The target is a helix-turn-helix transcriptional regulator from Eubacteriales.

Target sequence: MDKMKVTAFVLQRISELRLQKGVSEKQMSREIGRSASYLSAMINNKSLPSLATLIEICDYLEVTLEEFFSADYENPVRVNRLVAQARRLTDEELDMLTHLAEHMNRLKEE

Starting antibody Fv, with heavy (H:) and light (L:) chains each numbered sequentially: VH: EVQLLESGGGLVQPGGSLRLTCATSGFTISKYAMSWVRQAPGKGLEWVSSYSRLGSRTYYADSVKGRFTISRDNSKSTLSLHMNSLRAEDSALYFCAKENWRTSPFLLSVSWGQGTLVTVSS VL: DIQMTQSPSTLSASVGDRVTITCRASQSIEEILAWYQQKPGKAPKLLIYTASNLASGVPSRFSGSGSGTEFTLTISSLQPDDFATYYCQHRNNHKLTFGQGTKVEIK

Folding the sequences together gives this model.
Amino acid sequence: MDKMKVTAFVLQRISELRLQKGVSEKQMSREIGRSASYLSAMINNKSLPSLATLIEICDYLEVTLEEFFSADYENPVRVNRLVAQARRLTDEELDMLTHLAEHMNRLKEE
Amino acid sequence: EVQLLESGGGLVQPGGSLRLTCATSGFTISKYAMSWVRQAPGKGLEWVSSYSRLGSRTYYADSVKGRFTISRDNSKSTLSLHMNSLRAEDSALYFCAKENWRTSPFLLSVSWGQGTLVTVSS
Amino acid sequence: DIQMTQSPSTLSASVGDRVTITCRASQSIEEILAWYQQKPGKAPKLLIYTASNLASGVPSRFSGSGSGTEFTLTISSLQPDDFATYYCQHRNNHKLTFGQGTKVEIK
Repeated sequence: MDKMKVTAFVLQRISELRLQKGVSEKQMSREIGRSASYLSAMINNKSLPSLATLIEICDYLEVTLEEFFSADYENPVRVNRLVAQARRLTDEELDMLTHLAEHMNRLKEE
Repeated sequence: EVQLLESGGGLVQPGGSLRLTCATSGFTISKYAMSWVRQAPGKGLEWVSSYSRLGSRTYYADSVKGRFTISRDNSKSTLSLHMNSLRAEDSALYFCAKENWRTSPFLLSVSWGQGTLVTVSS
Repeated sequence: DIQMTQSPSTLSASVGDRVTITCRASQSIEEILAWYQQKPGKAPKLLIYTASNLASGVPSRFSGSGSGTEFTLTISSLQPDDFATYYCQHRNNHKLTFGQGTKVEIK
């Protein structure tokens, strides 16, 4: 596990989600109950927040921990719907679905 | 594709009530913040109300606080605006809007419906 | 509260003209600003997001710039389809703020 890569990912995700929420670093710092410089100091010092702090941040940013760490999906709504249906399938049905998805991905090659 | 279809507008007397509904498709409504924005004839865009992404907060413009209530029905994929104690100045085209989130990095915008007209006159 | 002031309110121009519209915020909003085009009876159409990024399907003659408190929308060579009203929009924690609009008319 590379601490520098994990820290960079976490701080970038916080900044992206903050920007999507449309709040400044100072506003977010105050609204999560910290000093106005809290987020800027974390980013400048390349500090990884504790899990407890990250949970507070995720609650503020209106994301679950799963969504925070998920790879960016181009269609997250449809992917989540597919996953919900797949949970009800047998192992054989899941194998068929996986094989179909693999075929469709190969067909996208030029 | 994202689709937003407003309905429930009409002619109503001052002091009356209306319920606007926005039918949505092409996204999971419970995963996105939603808003109502209105435009009086010949006037600019005015934000009315918002419903947060996870449903923990609702927001209202000062001009509608206490009279309007925003709500969301996840099972029907609809956003609603209950409007009470309507005034002439509430007459406008009412748009439903969806906040764009995580599908485009740094996208600080909304997707719009076509609007439903509310006319308040005696 | 943050207020957005657009200038000019109305602009007369000819096809081929370079058009510039300004939006000023009452406090710094970083790059948290979008530009929309609206034609009568239609929903607004996104042109620019995050101050300077061109939305998908929008002609390259549109551009945005600025950060902090002052932002511009530029149309490099005005086309007949560009006569419309333009709005800047800021979003703060699901609260939307719009400029008052700039109507671009045929000279």

All structures and outcomes here are computed predictions, and none has been checked by experiment.

The first candidate is H:L108->I, in CDR-H3, where the leucine rests against target L19 and Q20. It underperforms the starting design in silico. The model cannot place the variant reliably, which suggests that side-chain shape matters here, since isoleucine is similarly hydrophobic but branches nearer the backbone.

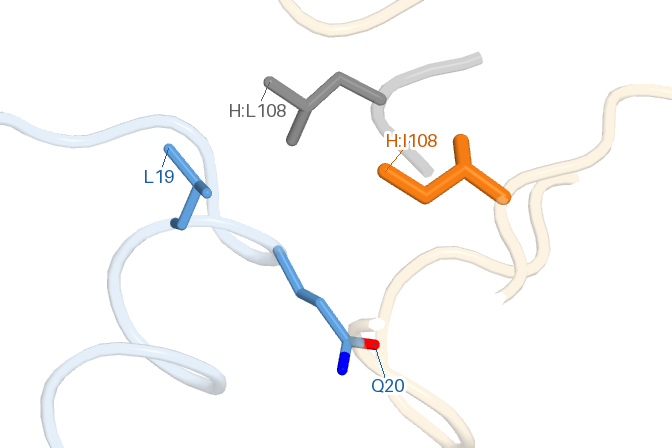
H:L108->I beside target L19 and Q20, with the old side chain gray, the new one orange and target residues blue. Here and below, any dashes link polar atoms that lie close in one sampled model; some don't hold up in repeat predictions, and the text doesn't count them.

L:E31->K + L:I32->H alters CDR-L1, where L:E31 has no lasting contact and L:I32 lies against target L19 and G22. The pair underperforms in silico. No dependable pose emerges, and the charge reversal cannot be separated from the histidine's effect.

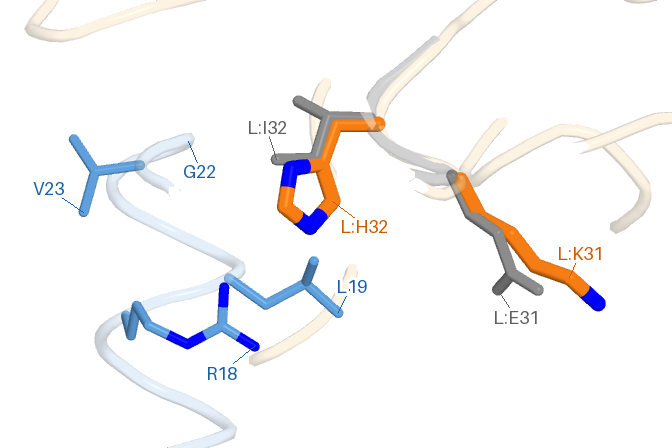
L:E31->K + L:I32->H near target R18, L19, G22 and V23.

H:L108->N returns to the leucine beside target L19 and Q20. In silico, this candidate underperforms. Its placement is uncertain, and the two swaps tried here suggest that the starting pose relies on leucine's particular fit.

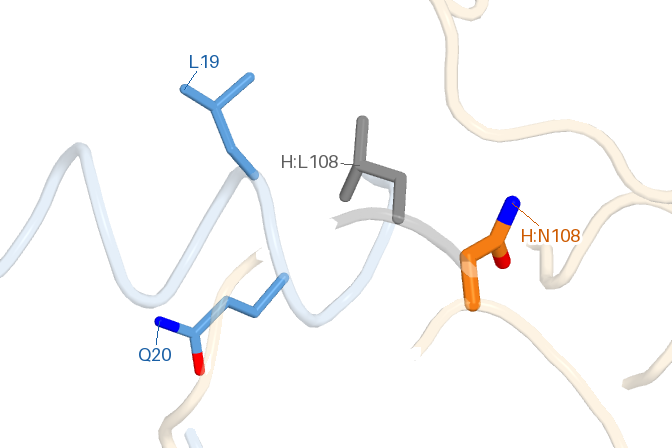
H:L108->N beside target L19 and Q20.

In CDR-H1, H:Y32->K replaces a tyrosine that only grazes target P76. The candidate underperforms in silico. The predicted complex becomes unreliable, a result that so light a contact does little to explain.

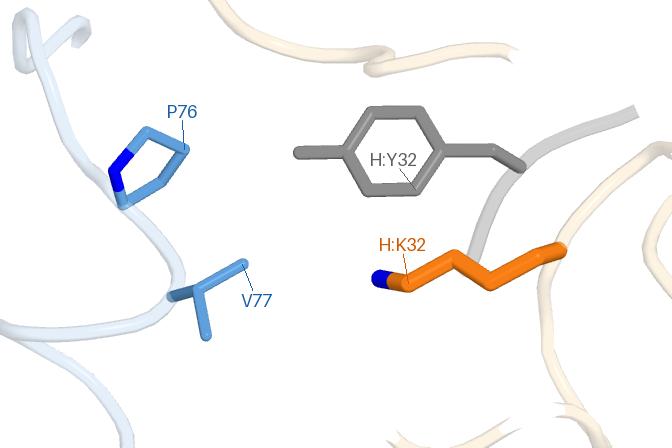
H:Y32->K near target P76 and V77.

L:E30->D + L:I32->V shortens both the glutamate that forms a salt bridge with target R18 and the isoleucine against L19 and G22. Together they underperform in silico. The model finds no convincing arrangement, perhaps because one or both side chains no longer reach their partners.

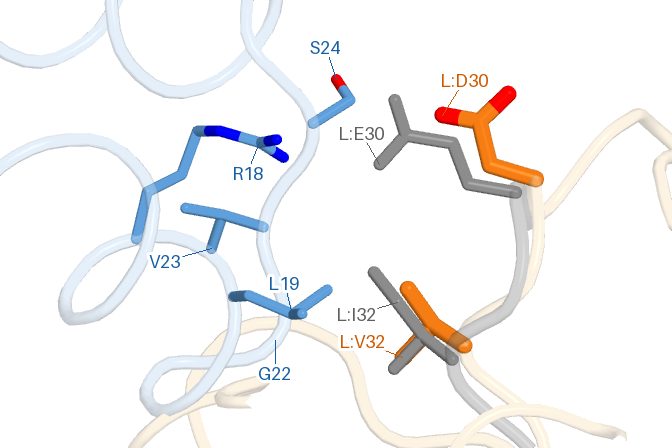
L:E30->D + L:I32->V near target R18, L19, G22, V23 and S24.

H:Y59->I + H:L107->E changes a residue in CDR-H2 and another in CDR-H3, neither in regular contact with the target. This candidate outperforms the starting design in silico and becomes the parent sequence. The new residues make no lasting contact either, so the gain may come indirectly through loop conformation, and neither swap can be credited alone.

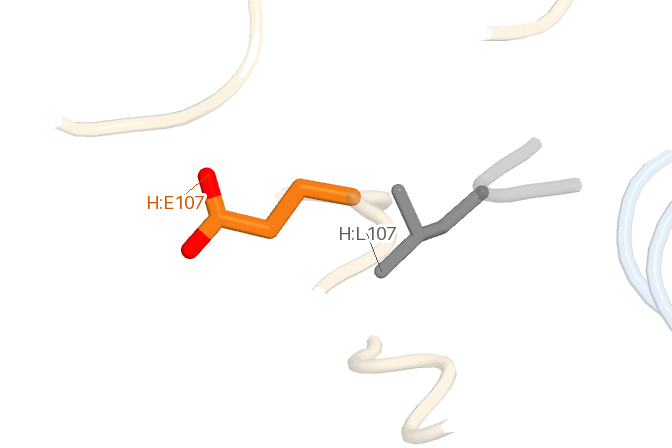
H:L107->E, with no target residue close enough to be drawn.

H:G26->W + L:E30->Q replaces a CDR-H1 glycine that skims target V77 and a glutamate that now only brushes R18 and S24. Against the new parent sequence, it underperforms in silico. The pose is unresolved. Tryptophan may crowd a loop suited to glycine, or the lost negative charge near target R18 may matter.

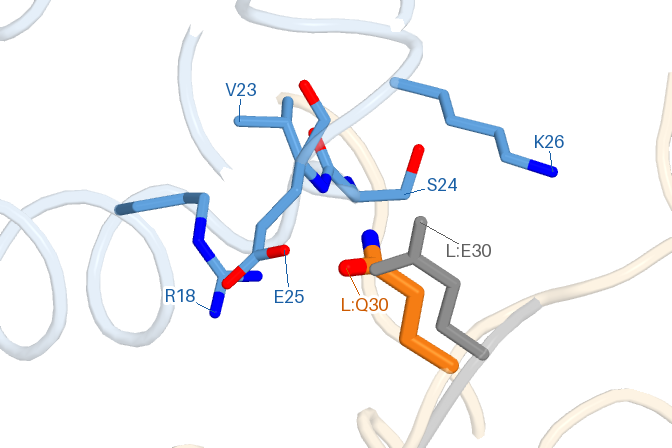
L:E30->Q near target R18, V23, S24, E25 and K26.

H:L108->N is now made in the current parent sequence, where the leucine no longer keeps contact with the target. The candidate outperforms in silico and is carried forward. The asparagine makes no lasting contact itself, but the backbones of H:N100 and H:E107 gain hydrogen bonds to target Q20. With leucine already disengaged, a smaller polar residue may let CDR-H3 settle around that glutamine. The same swap can thus have opposite effects in different backgrounds.

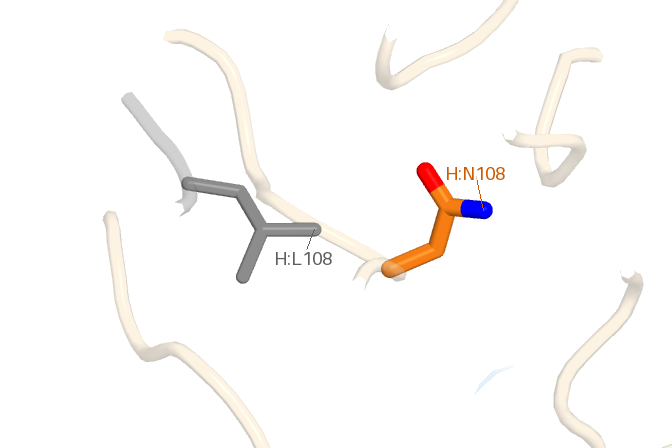
H:L108->N, with no target residue within drawing range.

In CDR-L3, L:H94->Q removes a histidine that both hydrogen-bonds to target E62 and presses against it. The candidate underperforms in silico by a wide margin. No trustworthy pose remains. Glutamine can also donate hydrogen bonds, so the ring's shape or bonding geometry probably matters.

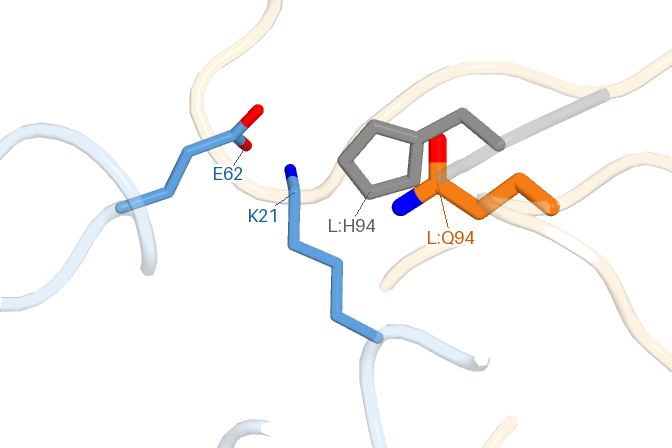
L:H94->Q beside target K21 and E62.

H:S52->R + H:S56->K puts positive charges into CDR-H2, where H:S52 just reaches target E62 and H:S56 has no regular partner. In silico, the pair underperforms badly. H:R52 lies against target E62 and forms a salt bridge with it, while H:K56 stays unengaged. However, the arginine also approaches the positive target K21, and H:R53 loses its backbone hydrogen bond to E62. Repulsion and disturbed bonding may outweigh the new ion pair.

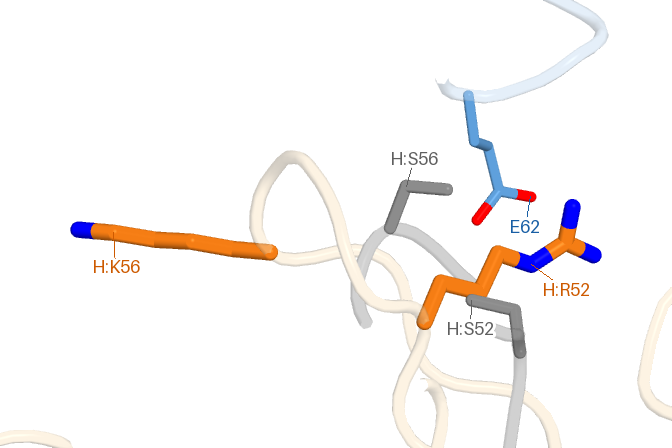
H:S52->R + H:S56->K near target E62.

H:R102->L replaces a CDR-H3 arginine in marginal contact with target Q20. The candidate underperforms sharply in silico. Leucine settles against target L19 and Q20, its backbone bonds to Q20, and H:T103 gains contact with E16. Meanwhile, H:F106 leaves target L19, H:E107 loses its backbone bond to Q20, and L:N92 loses its bond to the G22 backbone. The local gains appear to come at the expense of the surrounding network.

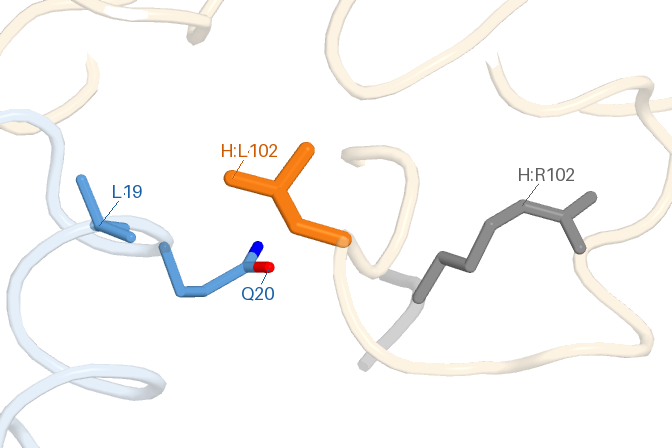
H:R102->L beside target L19 and Q20.

L:N93->Q lengthens a CDR-L3 asparagine that pairs backbone to backbone with target K21, hydrogen-bonds to K21 and E31, and nestles against K21 and V23. This candidate heavily underperforms in silico. The model cannot settle on a pose, plausibly because an extra methylene carries the amide past its partners.

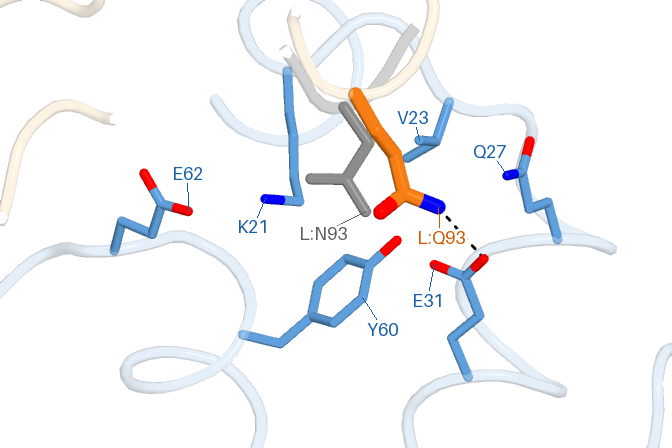
L:N93->Q among target K21, V23, Q27, E31, Y60 and E62.

L:H94->G strips away the side chain that touches and hydrogen-bonds to target E62. The result underperforms greatly in silico. The binder's position is again uncertain. Neither glycine nor glutamine stands in for histidine, consistent with a need for its ring at this site.

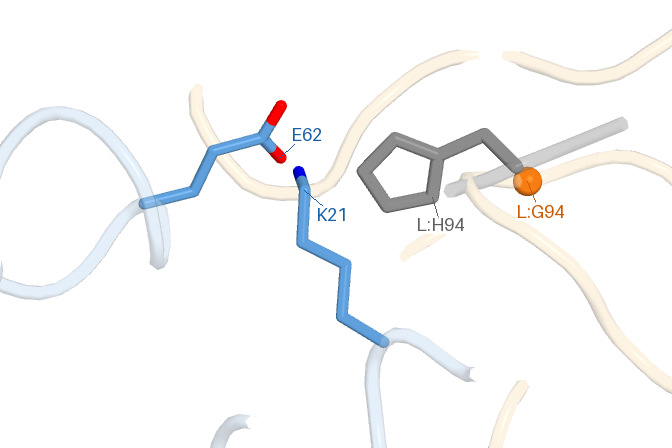
L:H94->G beside target K21 and E62.

L:N93->R exchanges the asparagine that bonds to target K21 and E31 for a long, positive side chain. In silico, it underperforms by a large margin. No credible pose is found. Arginine might pair with target E31, but could also repel K21, and like glutamine it is probably too long for the site.

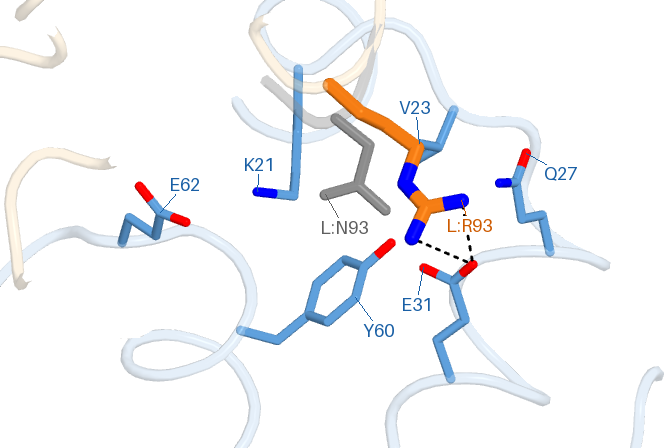
L:N93->R among target K21, V23, Q27, E31, Y60 and E62.

H:W101->N + H:F106->L removes aromatic rings from CDR-H3, the tryptophan lying against target L17 and Q20 and the phenylalanine against L19 and Q20. The candidate underperforms in silico. The binder shifts, with H:N101 touching target Q20 and bonding to it through its backbone, and H:L106 only skimming L19. L:H94 gains a hydrogen bond to target K21, but H:R53 no longer rests against E62, and H:N100 and H:E107 lose their backbone bonds to Q20. One or both rings probably help seat the loop on this helix.

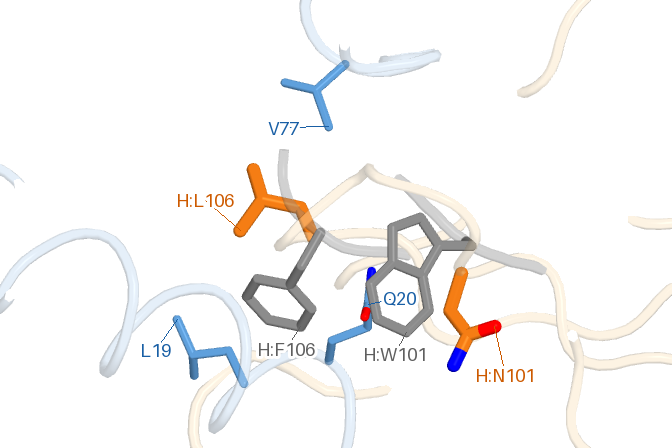
H:W101->N + H:F106->L near target L19, Q20 and V77.

L:I32->H, this time on its own, replaces an isoleucine that now contacts only target G22. It outperforms in silico and becomes the parent sequence. Histidine keeps that contact and adds hydrogen bonds to the backbone of target L19 and Q20. Carbonyls are often exposed where a helix ends, and histidine can donate to them whereas isoleucine's side chain cannot. Its earlier poor showing may reflect the accompanying L:E31->K or the different background.

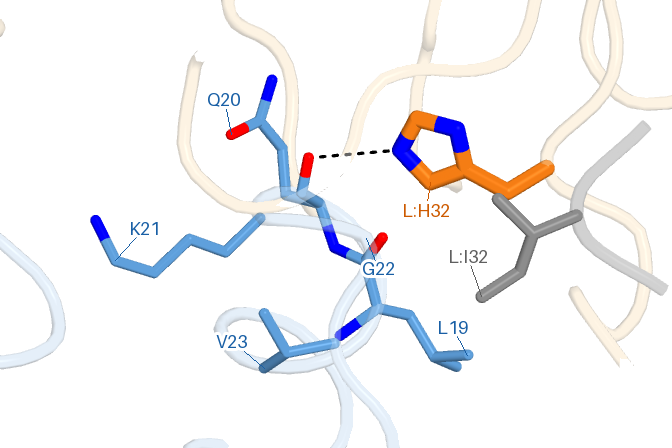
L:I32->H beside target L19, Q20, K21, G22 and V23.

The best design carries H:Y59->I + H:L107->E + H:L108->N + L:I32->H. It far outperforms the starting design in silico, with a confidently modelled interface.

Final sequence: VH: EVQLLESGGGLVQPGGSLRLTCATSGFTISKYAMSWVRQAPGKGLEWVSSYSRLGSRTIYADSVKGRFTISRDNSKSTLSLHMNSLRAEDSALYFCAKENWRTSPFENSVSWGQGTLVTVSS VL: DIQMTQSPSTLSASVGDRVTITCRASQSIEEHLAWYQQKPGKAPKLLIYTASNLASGVPSRFSGSGSGTEFTLTISSLQPDDFATYYCQHRNNHKLTFGQGTKVEIK

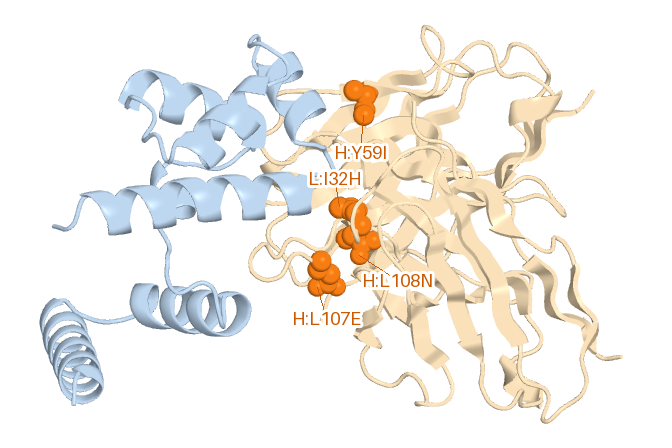
The final complex, with the target pale blue, the binder pale orange and side chains that differ from the start as orange spheres.

The predictions favor a binder that surrounds target Q20 and the turn following its helix. Aromatic H:W101 covers target L17, Q20, V63 and Y73, while H:F106 covers L19 and Q20, and H:T103 hydrogen-bonds to R13. The backbones of H:N100 and H:E107 bond to target Q20, apparently helped by asparagine at H:108 once H:I59 and H:E107 are present. The target backbone from L19 to G22 calls for hydrogen-bonding partners, supplied by L:H32, L:R91, L:N92 and L:N93.

Around this core, the models favor a short amide at L:93 for target K21 and E31, and histidine at L:94 for E62. They also retain arginine at H:53 for target E62 and E67, and glutamate at L:30 for R18, although that glutamate was only changed alongside other swaps.

The predictions argue against lengthening L:N93, replacing L:H94, removing both CDR-H3 rings together, or adding the pair of positive charges to CDR-H2 near target K21. They also disfavor leucine at H:102, where new contacts come with the loss of established ones.